# Design review: a nanobody against a jacalin-type lectin domain

The target was a jacalin-type lectin domain-containing protein from Sistotremastrum.

Target sequence: MSELSGIFEYQPLPPNHSIYARFNIGSLSFEYTGSISSHSGNNIPLSSQYATVYFNNFGELIGQSTFQGTIGTIDRLTVEIKLSSGVLIRALLSSTYFPAAEIGGVGSWRLIQSSGTSIHSQAPED

Starting nanobody (VHH), numbered sequentially rather than by an antibody scheme: QVQLQESGGGLVQPGGSLRLSCAASGTTSVLLGLGWYRQAPGKERELVASILLDGTTNYAESVEGRFTISRDNVKNTLYLQMNSLKPEDTAMYYCRDLIRQSWGQGTQVTVSS

The predicted pose of the binder on its target:
């Protein structure tokens, strides 16, 4: 079981209706963007700078997969998103989130190689 | 795997103070969030306090103003300062890595009247 650290965003309101997560290793980033097609509960957007993805091999961070998850689980302080591939995304919230949201949908991974960024670089013009 | 070891529990009179410690060891992974939980006899385990890497804290209402959670990121150690202890605070106290959802073995706090 491997893990990477990153960020998570929940934007359930128009026009987005989405989740987003990004996880980094060196100069590489693995982004998951999911379109929410089923939703119940809280629709207040949030973000977390403290997310982790759990996976068995990097092939699981490629292509399309469905997701199901809960925003505001485990003492109202946690996000849990389970992908059909078996990948698990967790994030920690800075304050309690209640009532919880239950979400599901379809998303895909995108692999991004950042230029060897220094304090002088500017994405994406670089 | 992260390993968590609690210490600092004991017997104390009502109104007293204790300081719990939790040493984290294992992989080199950053500990994004840590928490103290407690379980009193006949009750389910409950969150007492949590702290994120940036210092953001949350407290159960029953302990707010009396307990202070803190962390030392250099020593990988979590603390719980417990002041104005009450018999109702009697429980086994557990340290938890919130993102990995792993537990320590617990330390007993007993507040006897």
């Amino acid at each position: 079981m491997s893990e990477l650290s990153g960020i998570f965003e929940y934007q359930p309101l128009p026009p987005n209706h989405s989740i987003y997560a990004r996880f980094n290793i060196g100069s590489l980033s693995f982004e998951y963007t999911g379109s929410i097609s089923s939703h119940s509960g809280n629709n207040i957007p949030l973000s977390s700078q403290y997310a982790t993805v759990y996976f068995n091999n990097f092939g699981e961070l490629i292509g399309q997969s469905t997701f199901q998850g809960t925003i505001g689980t485990i003492d109202r302080l946690t996000v849990e998103i389970k992908l059909s591939s078996g990948v698990l995304i967790r994030a920690l919230l800075s304050s309690t989130y209640f009532p919880a949201a239950e979400i599901g949908g379809v998303g895909s991974w995108r692999l991004i190689q950042s230029s060897g960024t220094s304090i002088h670089s500017q994405a994406p013009e670089d | 795997q992260v390993q968590l070891q609690e210490s600092g529990g004991g017997l104390v009179q009502p109104g007293g103070s204790l300081r719990l410690s939790c040493a984290a060891s294992g992989t080199t992974s950053v500990l994004l969030g840590l928490g103290w939980y407690r379980q009193a006899p006949g009750k389910e385990r409950e969150l007492v306090a949590s702290i994120l890497l940036d210092g953001t804290t949350n407290y159960a209402e029953s302990v707010e103003g009396r307990f202070t959670i803190s962390r030392d990121n250099v020593k990988n150690t979590l603390y719980l300062q417990m002041n104005s202890l009450k018999p109702e605070d009697t429980a086994m106290y557990y340290c938890r890595d919130l993102i990995r959802q792993s537990w320590g073995q617990g330390t007993q706090v007993t507040v006897s009247s």

Nothing here was measured in an experiment; all structures and binding effects were computed predictions.

## Step 1: Gly33 to Asn

Changing Gly33 to Asn in CDR1 made predicted binding far worse. The glycine had only grazed target Leu92, and with asparagine the nanobody could not be placed on the target with confidence. The position may have had little room for a side chain, or needed a backbone shape that favors glycine. The starting design remained the template, the best design so far and the basis for the next edit.

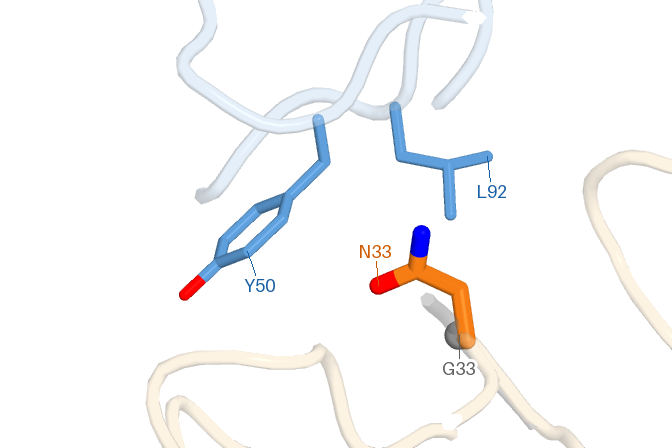
Gly33 to Asn, laid onto the template's pose near target Tyr50 and Leu92, with the old residue gray, the new one orange and target residues blue. Here and below, any dashes link polar atoms that lie close in one sampled model; only those that persist from model to model count as bonds in the text.

## Step 2: Val30 to Ser

Val30 to Ser, also in CDR1, was predicted to leave the nanobody binding more tightly. Neither residue made steady contact with the target, but elsewhere binder Gln101 gained a hydrogen bond to target Glu80. Any benefit was therefore probably indirect, perhaps because a small polar side chain suited the loop better than a hydrophobic one. Ser30 entered the template.

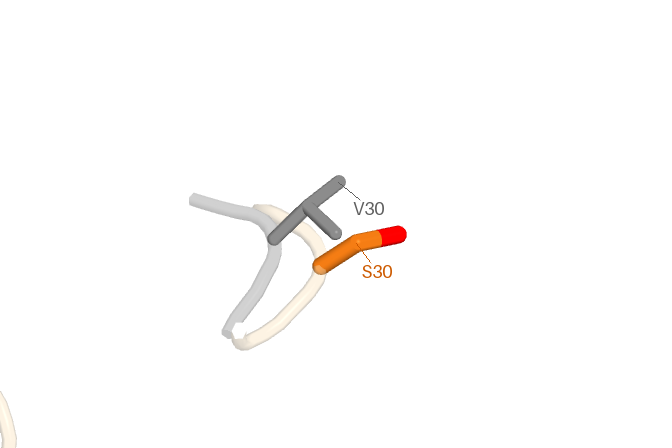
Val30 to Ser, with no target residue near enough to be drawn.

## Step 3: Leu52 to Met

The model indicated that Leu52 to Met in CDR2 greatly weakened the interface. Leucine had rested against target Tyr50, Leu92 and Ser94; methionine kept Leu92 and reached Leu93 but lost the other two. Both side chains are hydrophobic, which suggested that leucine's branched shape fitted this patch better than a flexible, unbranched chain. Leu52 stayed.

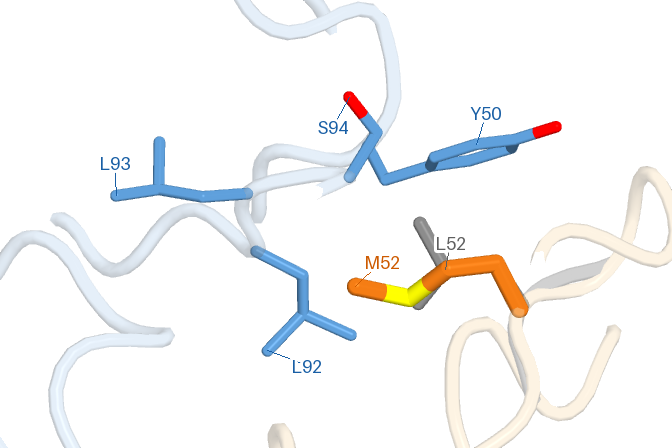
Leu52 to Met among target Tyr50, Leu92, Leu93 and Ser94.

## Step 4: Arg100 to Tyr

Judged against the template, the effect of Arg100 to Tyr in CDR3 was a large reduction in predicted binding. Arginine had formed a salt bridge with target Glu3, whereas the variant had no reliable bound arrangement. A neutral, rigid ring cannot reproduce that charge pairing, a likely reason for the loss. The edit was dropped.

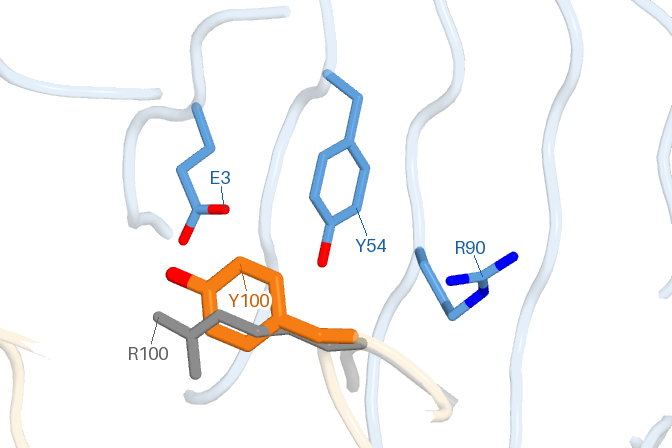
Arg100 to Tyr, laid onto the template's pose beside target Glu3, Tyr54 and Arg90.

## Step 5: Ser50 to Asn

With Ser50 to Asn in CDR2, the target was expected to be held far more weakly. Both residues only brushed target Leu77, while binder Gln101 lost its hydrogen bond to target Glu80. The local contacts did not explain so large a drop, though the bulkier amide may have displaced its neighbors. The template kept Ser50.

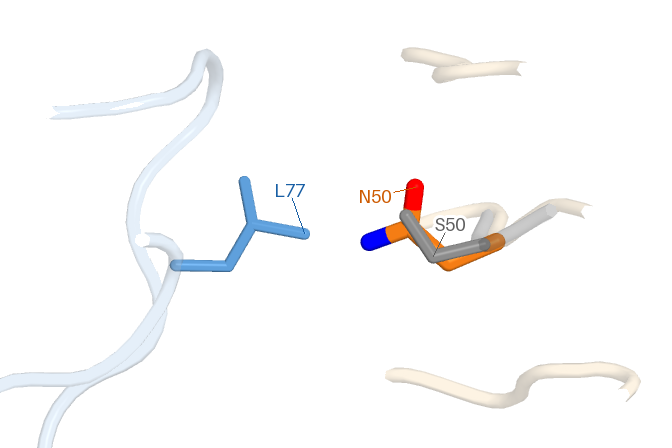
Ser50 to Asn next to target Leu77.

## Step 6: Arg100 to His

Changing Arg100 to His worsened predicted binding. Histidine hydrogen-bonded to target Glu3 and lay against both it and target Tyr54, but the salt bridge was gone. Binder Ile99 also lost contact with target Ala91, and binder Gln101 its bond to target Glu80. A shorter, mostly neutral side chain apparently replaced arginine only in part, and Arg100 was retained.

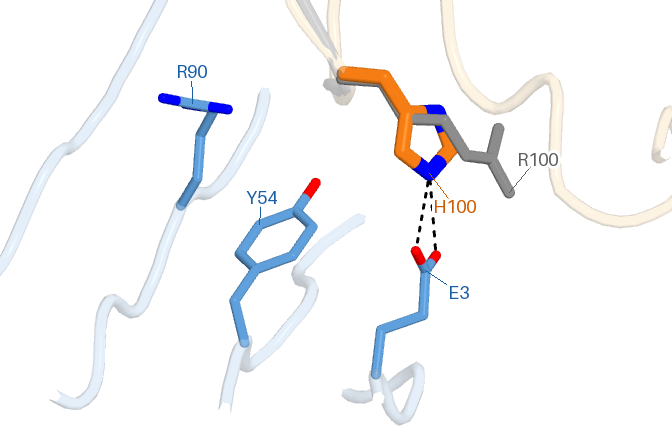
Arg100 to His with target Glu3, Tyr54 and Arg90.

## Step 7: Asn58 to Lys

Asn58 to Lys in CDR2 was predicted to leave the nanobody binding much less tightly. Asparagine had hydrogen-bonded to the backbone of target Ser94; with lysine, no dependable pose emerged. A backbone partner has little freedom to adjust, so a long, charged side chain was plausibly a poor substitute for the short amide. The template was unchanged.

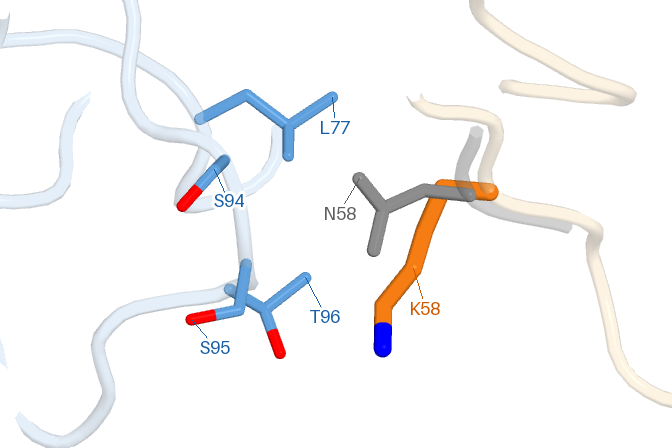
Asn58 to Lys near target Leu77, Ser94, Ser95 and Thr96.

## Step 8: Leu32 to Thr

The model indicated that Leu32 to Thr in CDR1 greatly strengthened the interface. Threonine sat against target Tyr50, as leucine had, and binder Leu52 lost its contact with target Ser94. These contacts did not account for the gain. One possibility was that the smaller side chain let the loop settle more comfortably beside the aromatic ring. Thr32 joined Ser30 in the template.

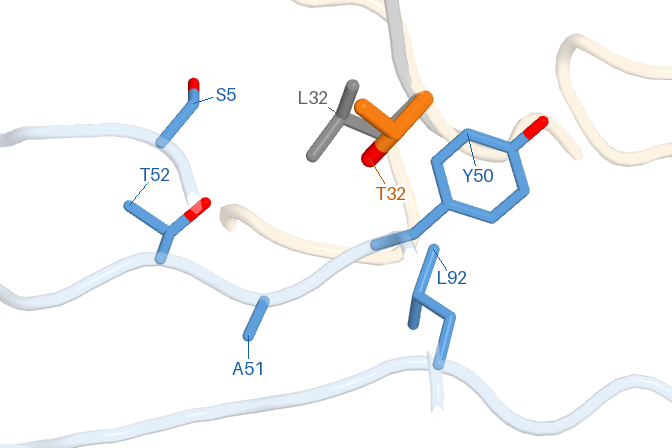
Leu32 to Thr with target Ser5, Tyr50, Ala51, Thr52 and Leu92.

## Step 9: Asn58 to Ser

Against the updated template, the effect of Asn58 to Ser was a large reduction in computed binding. Asparagine had touched target Leu77 and bonded to the backbone of target Ser94, while serine made no lasting contact. Although serine can form hydrogen bonds, it was probably too short to make this one. Binder Leu52 regained its contact with target Ser94, evidently without making up the loss, and Asn58 stayed.

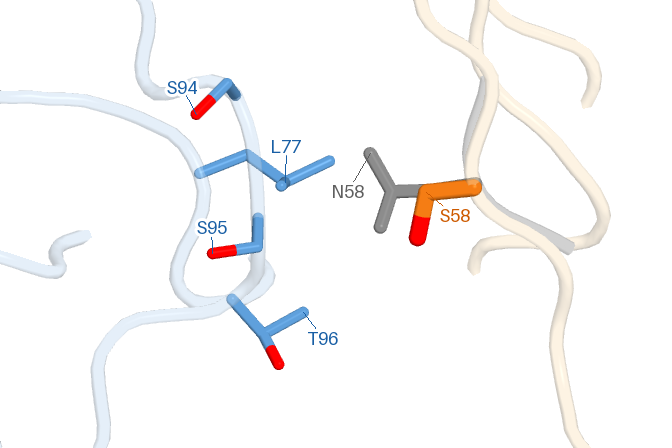
Asn58 to Ser near target Leu77, Ser94, Ser95 and Thr96.

## Step 10: Asp54 to Asn

With Asp54 to Asn in CDR2, the target was expected to be held about as tightly. Both residues leaned on target Tyr50 and made a backbone hydrogen bond with it. Since asparagine is close to aspartate in shape but neutral, the negative charge appeared to matter little here. The template kept Asp54.

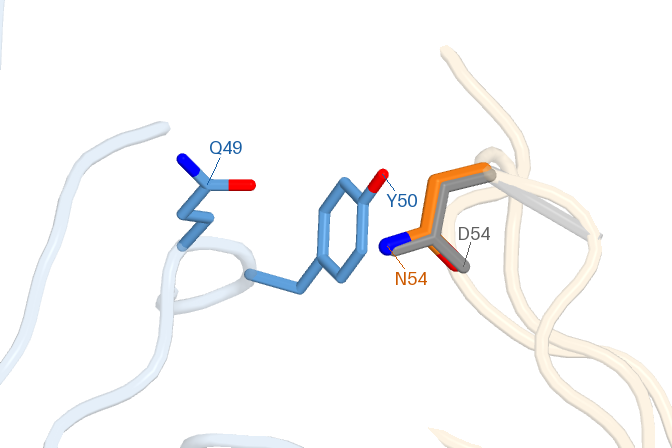
Asp54 to Asn beside target Gln49 and Tyr50.

## Step 11: Ser30 to Asp

When Ser30 was changed to Asp, predicted binding held roughly level. Serine had made only glancing contact with target Ser5, and aspartate had no steady partner. This fitted a peripheral position that accepted a small polar residue with or without a negative charge. Ser30 remained.

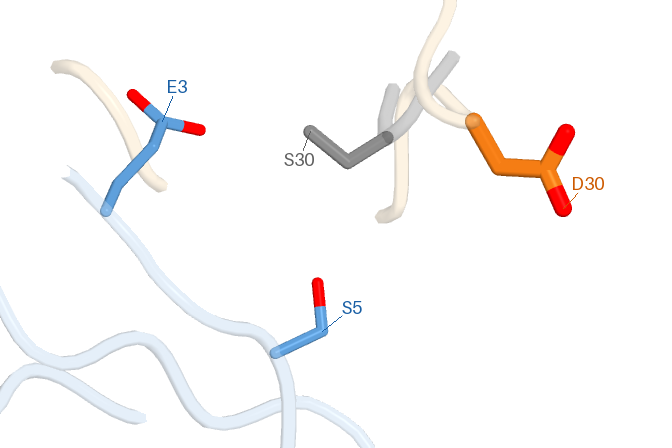
Ser30 to Asp near target Glu3 and Ser5.

## Step 12: Gln101 to Trp

Gln101 to Trp in CDR3 was predicted to leave the nanobody binding far less tightly. Glutamine had lain against target Ile74 and Arg90 and hydrogen-bonded to target Glu80. Tryptophan kept the packing without the bond, and binder Leu52 regained contact with target Ser94. Either the missing bond or the bulky indole could have been responsible; this step alone could not separate them. The edit was not kept.

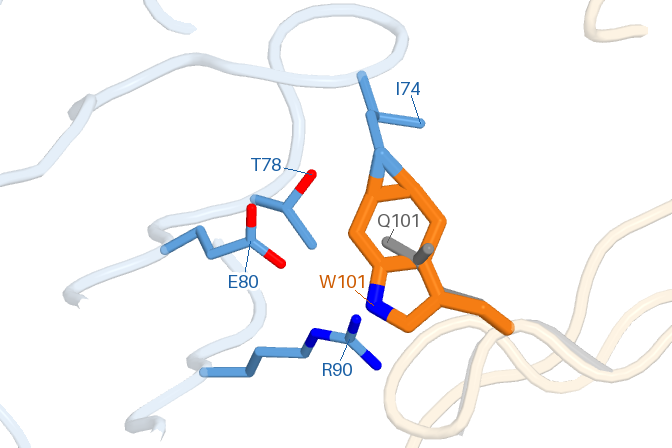
Gln101 to Trp among target Ile74, Thr78, Glu80 and Arg90.

## Step 13: Asp54 to Tyr

In the model, Asp54 to Tyr sharply weakened the interface. The new ring still touched target Tyr50, but the backbone hydrogen bond disappeared. Binder Asn58 also lost contact with target Leu77, while binder Thr32 picked up target Leu92. The large side chain seemed to have shifted CDR2, a reminder that even a backbone bond can depend on side-chain size. Asp54 was retained.

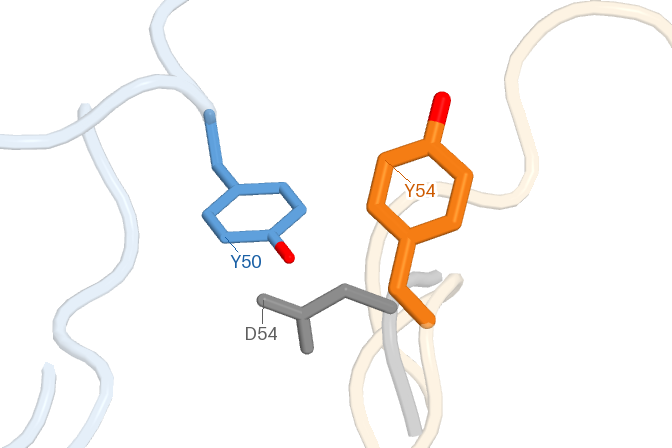
Asp54 to Tyr beside target Tyr50.

## Step 14: Gln101 to Asn

Relative to the template, the effect of Gln101 to Asn was a reduction in predicted binding. One methylene shorter, asparagine lost both the bond to target Glu80 and the packing against target Ile74, and scarcely reached target Arg90. The amide group was apparently of little use without sufficient length. The template did not change.

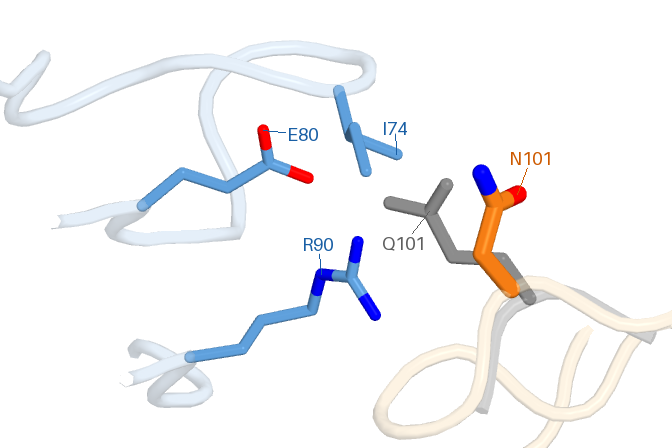
Gln101 to Asn with target Ile74, Glu80 and Arg90.

## Step 15: Gly33 to Asn

With Gly33 to Asn, now on the template carrying Ser30 and Thr32, the target was expected to be held far more weakly. As in step 1, glycine had lightly touched target Leu92 and the variant could not be confidently positioned. A smaller neighbor at position 32 had not made asparagine acceptable, which pointed to a constraint at position 33 itself. Gly33 stayed.

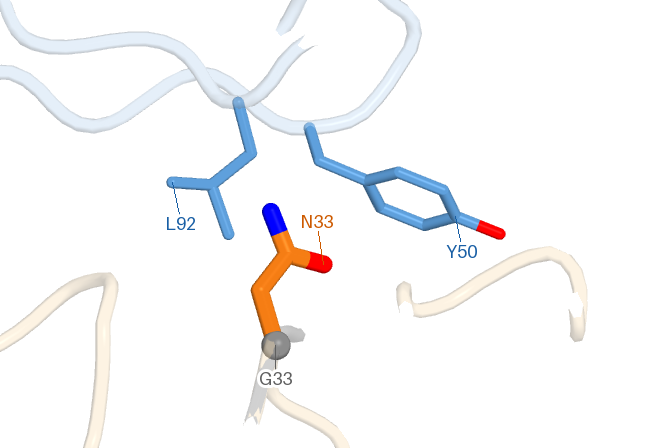
Gly33 to Asn, laid onto the template's pose near target Tyr50 and Leu92.

## Step 16: Gln101 to Leu

Changing Gln101 to Leu improved predicted binding. Leucine kept the contacts with target Ile74 and Arg90 while giving up the hydrogen bond to target Glu80, so that bond appeared dispensable. A medium-sized hydrophobic side chain plausibly suited the isoleucine and the aliphatic stretch of the arginine, where asparagine had been too small and polar and tryptophan too bulky. Leu101 entered the template.

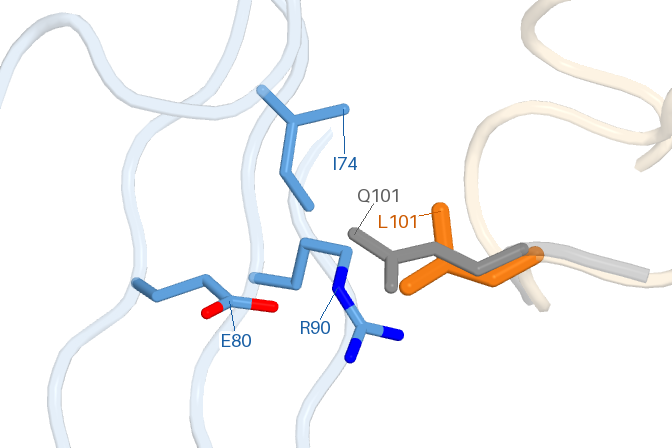
Gln101 to Leu with target Ile74, Glu80 and Arg90.

## The resulting design

The best design carried Val30 to Ser, Leu32 to Thr and Gln101 to Leu. It was predicted to bind far better than the starting nanobody, and its interface was modelled with confidence.

Final sequence: QVQLQESGGGLVQPGGSLRLSCAASGTTSSLTGLGWYRQAPGKERELVASILLDGTTNYAESVEGRFTISRDNVKNTLYLQMNSLKPEDTAMYYCRDLIRLSWGQGTQVTVSS

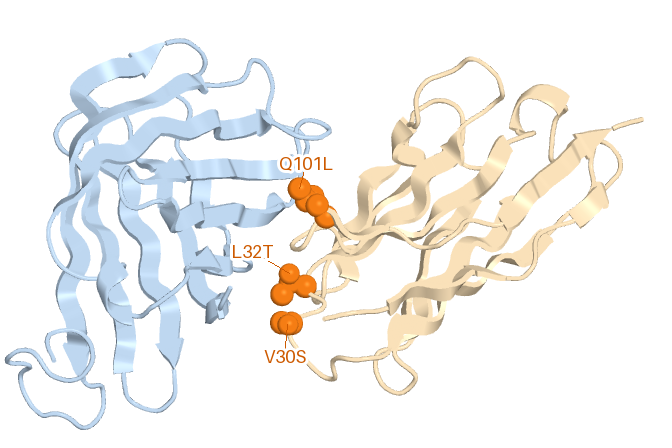
The whole final complex, with the target pale blue, the binder pale orange and the side chains that differ from the start as orange spheres.

## What the predictions favored

The modelled interface drew on all three CDRs. Binder Thr32, Leu52, Leu53 and Asp54 gathered around target Tyr50, and binder Leu52, Leu98 and Ile99 covered target Leu92. Ile99 also lay against target Thr52, Arg90 and Ala91 and made backbone hydrogen bonds with target Tyr54 and Arg90. Binder Thr56 met target Ser94, and framework Tyr37 and Leu47 met target Asp75. Binder positions 37, 47, 53, 56, 98 and 99 were never edited, so their preferences remained untested.

Among the residues tried on the binder, the predictions favored leucine at 52 and 101 for hydrophobic packing, threonine at 32 beside target Tyr50, asparagine at 58 to reach the backbone of target Ser94, and arginine at 100 to pair with target Glu3. Binder position 54 accepted aspartate or asparagine, and position 30 serine or aspartate.

They disfavored enlarging binder Gly33 or Ser50 to asparagine, placing methionine at 52, lysine or serine at 58 or asparagine at 101, and every aromatic residue tried at 54, 100 and 101. Overall, they favored side chains of modest size at the packing positions, with the salt bridge and backbone hydrogen bonds left intact.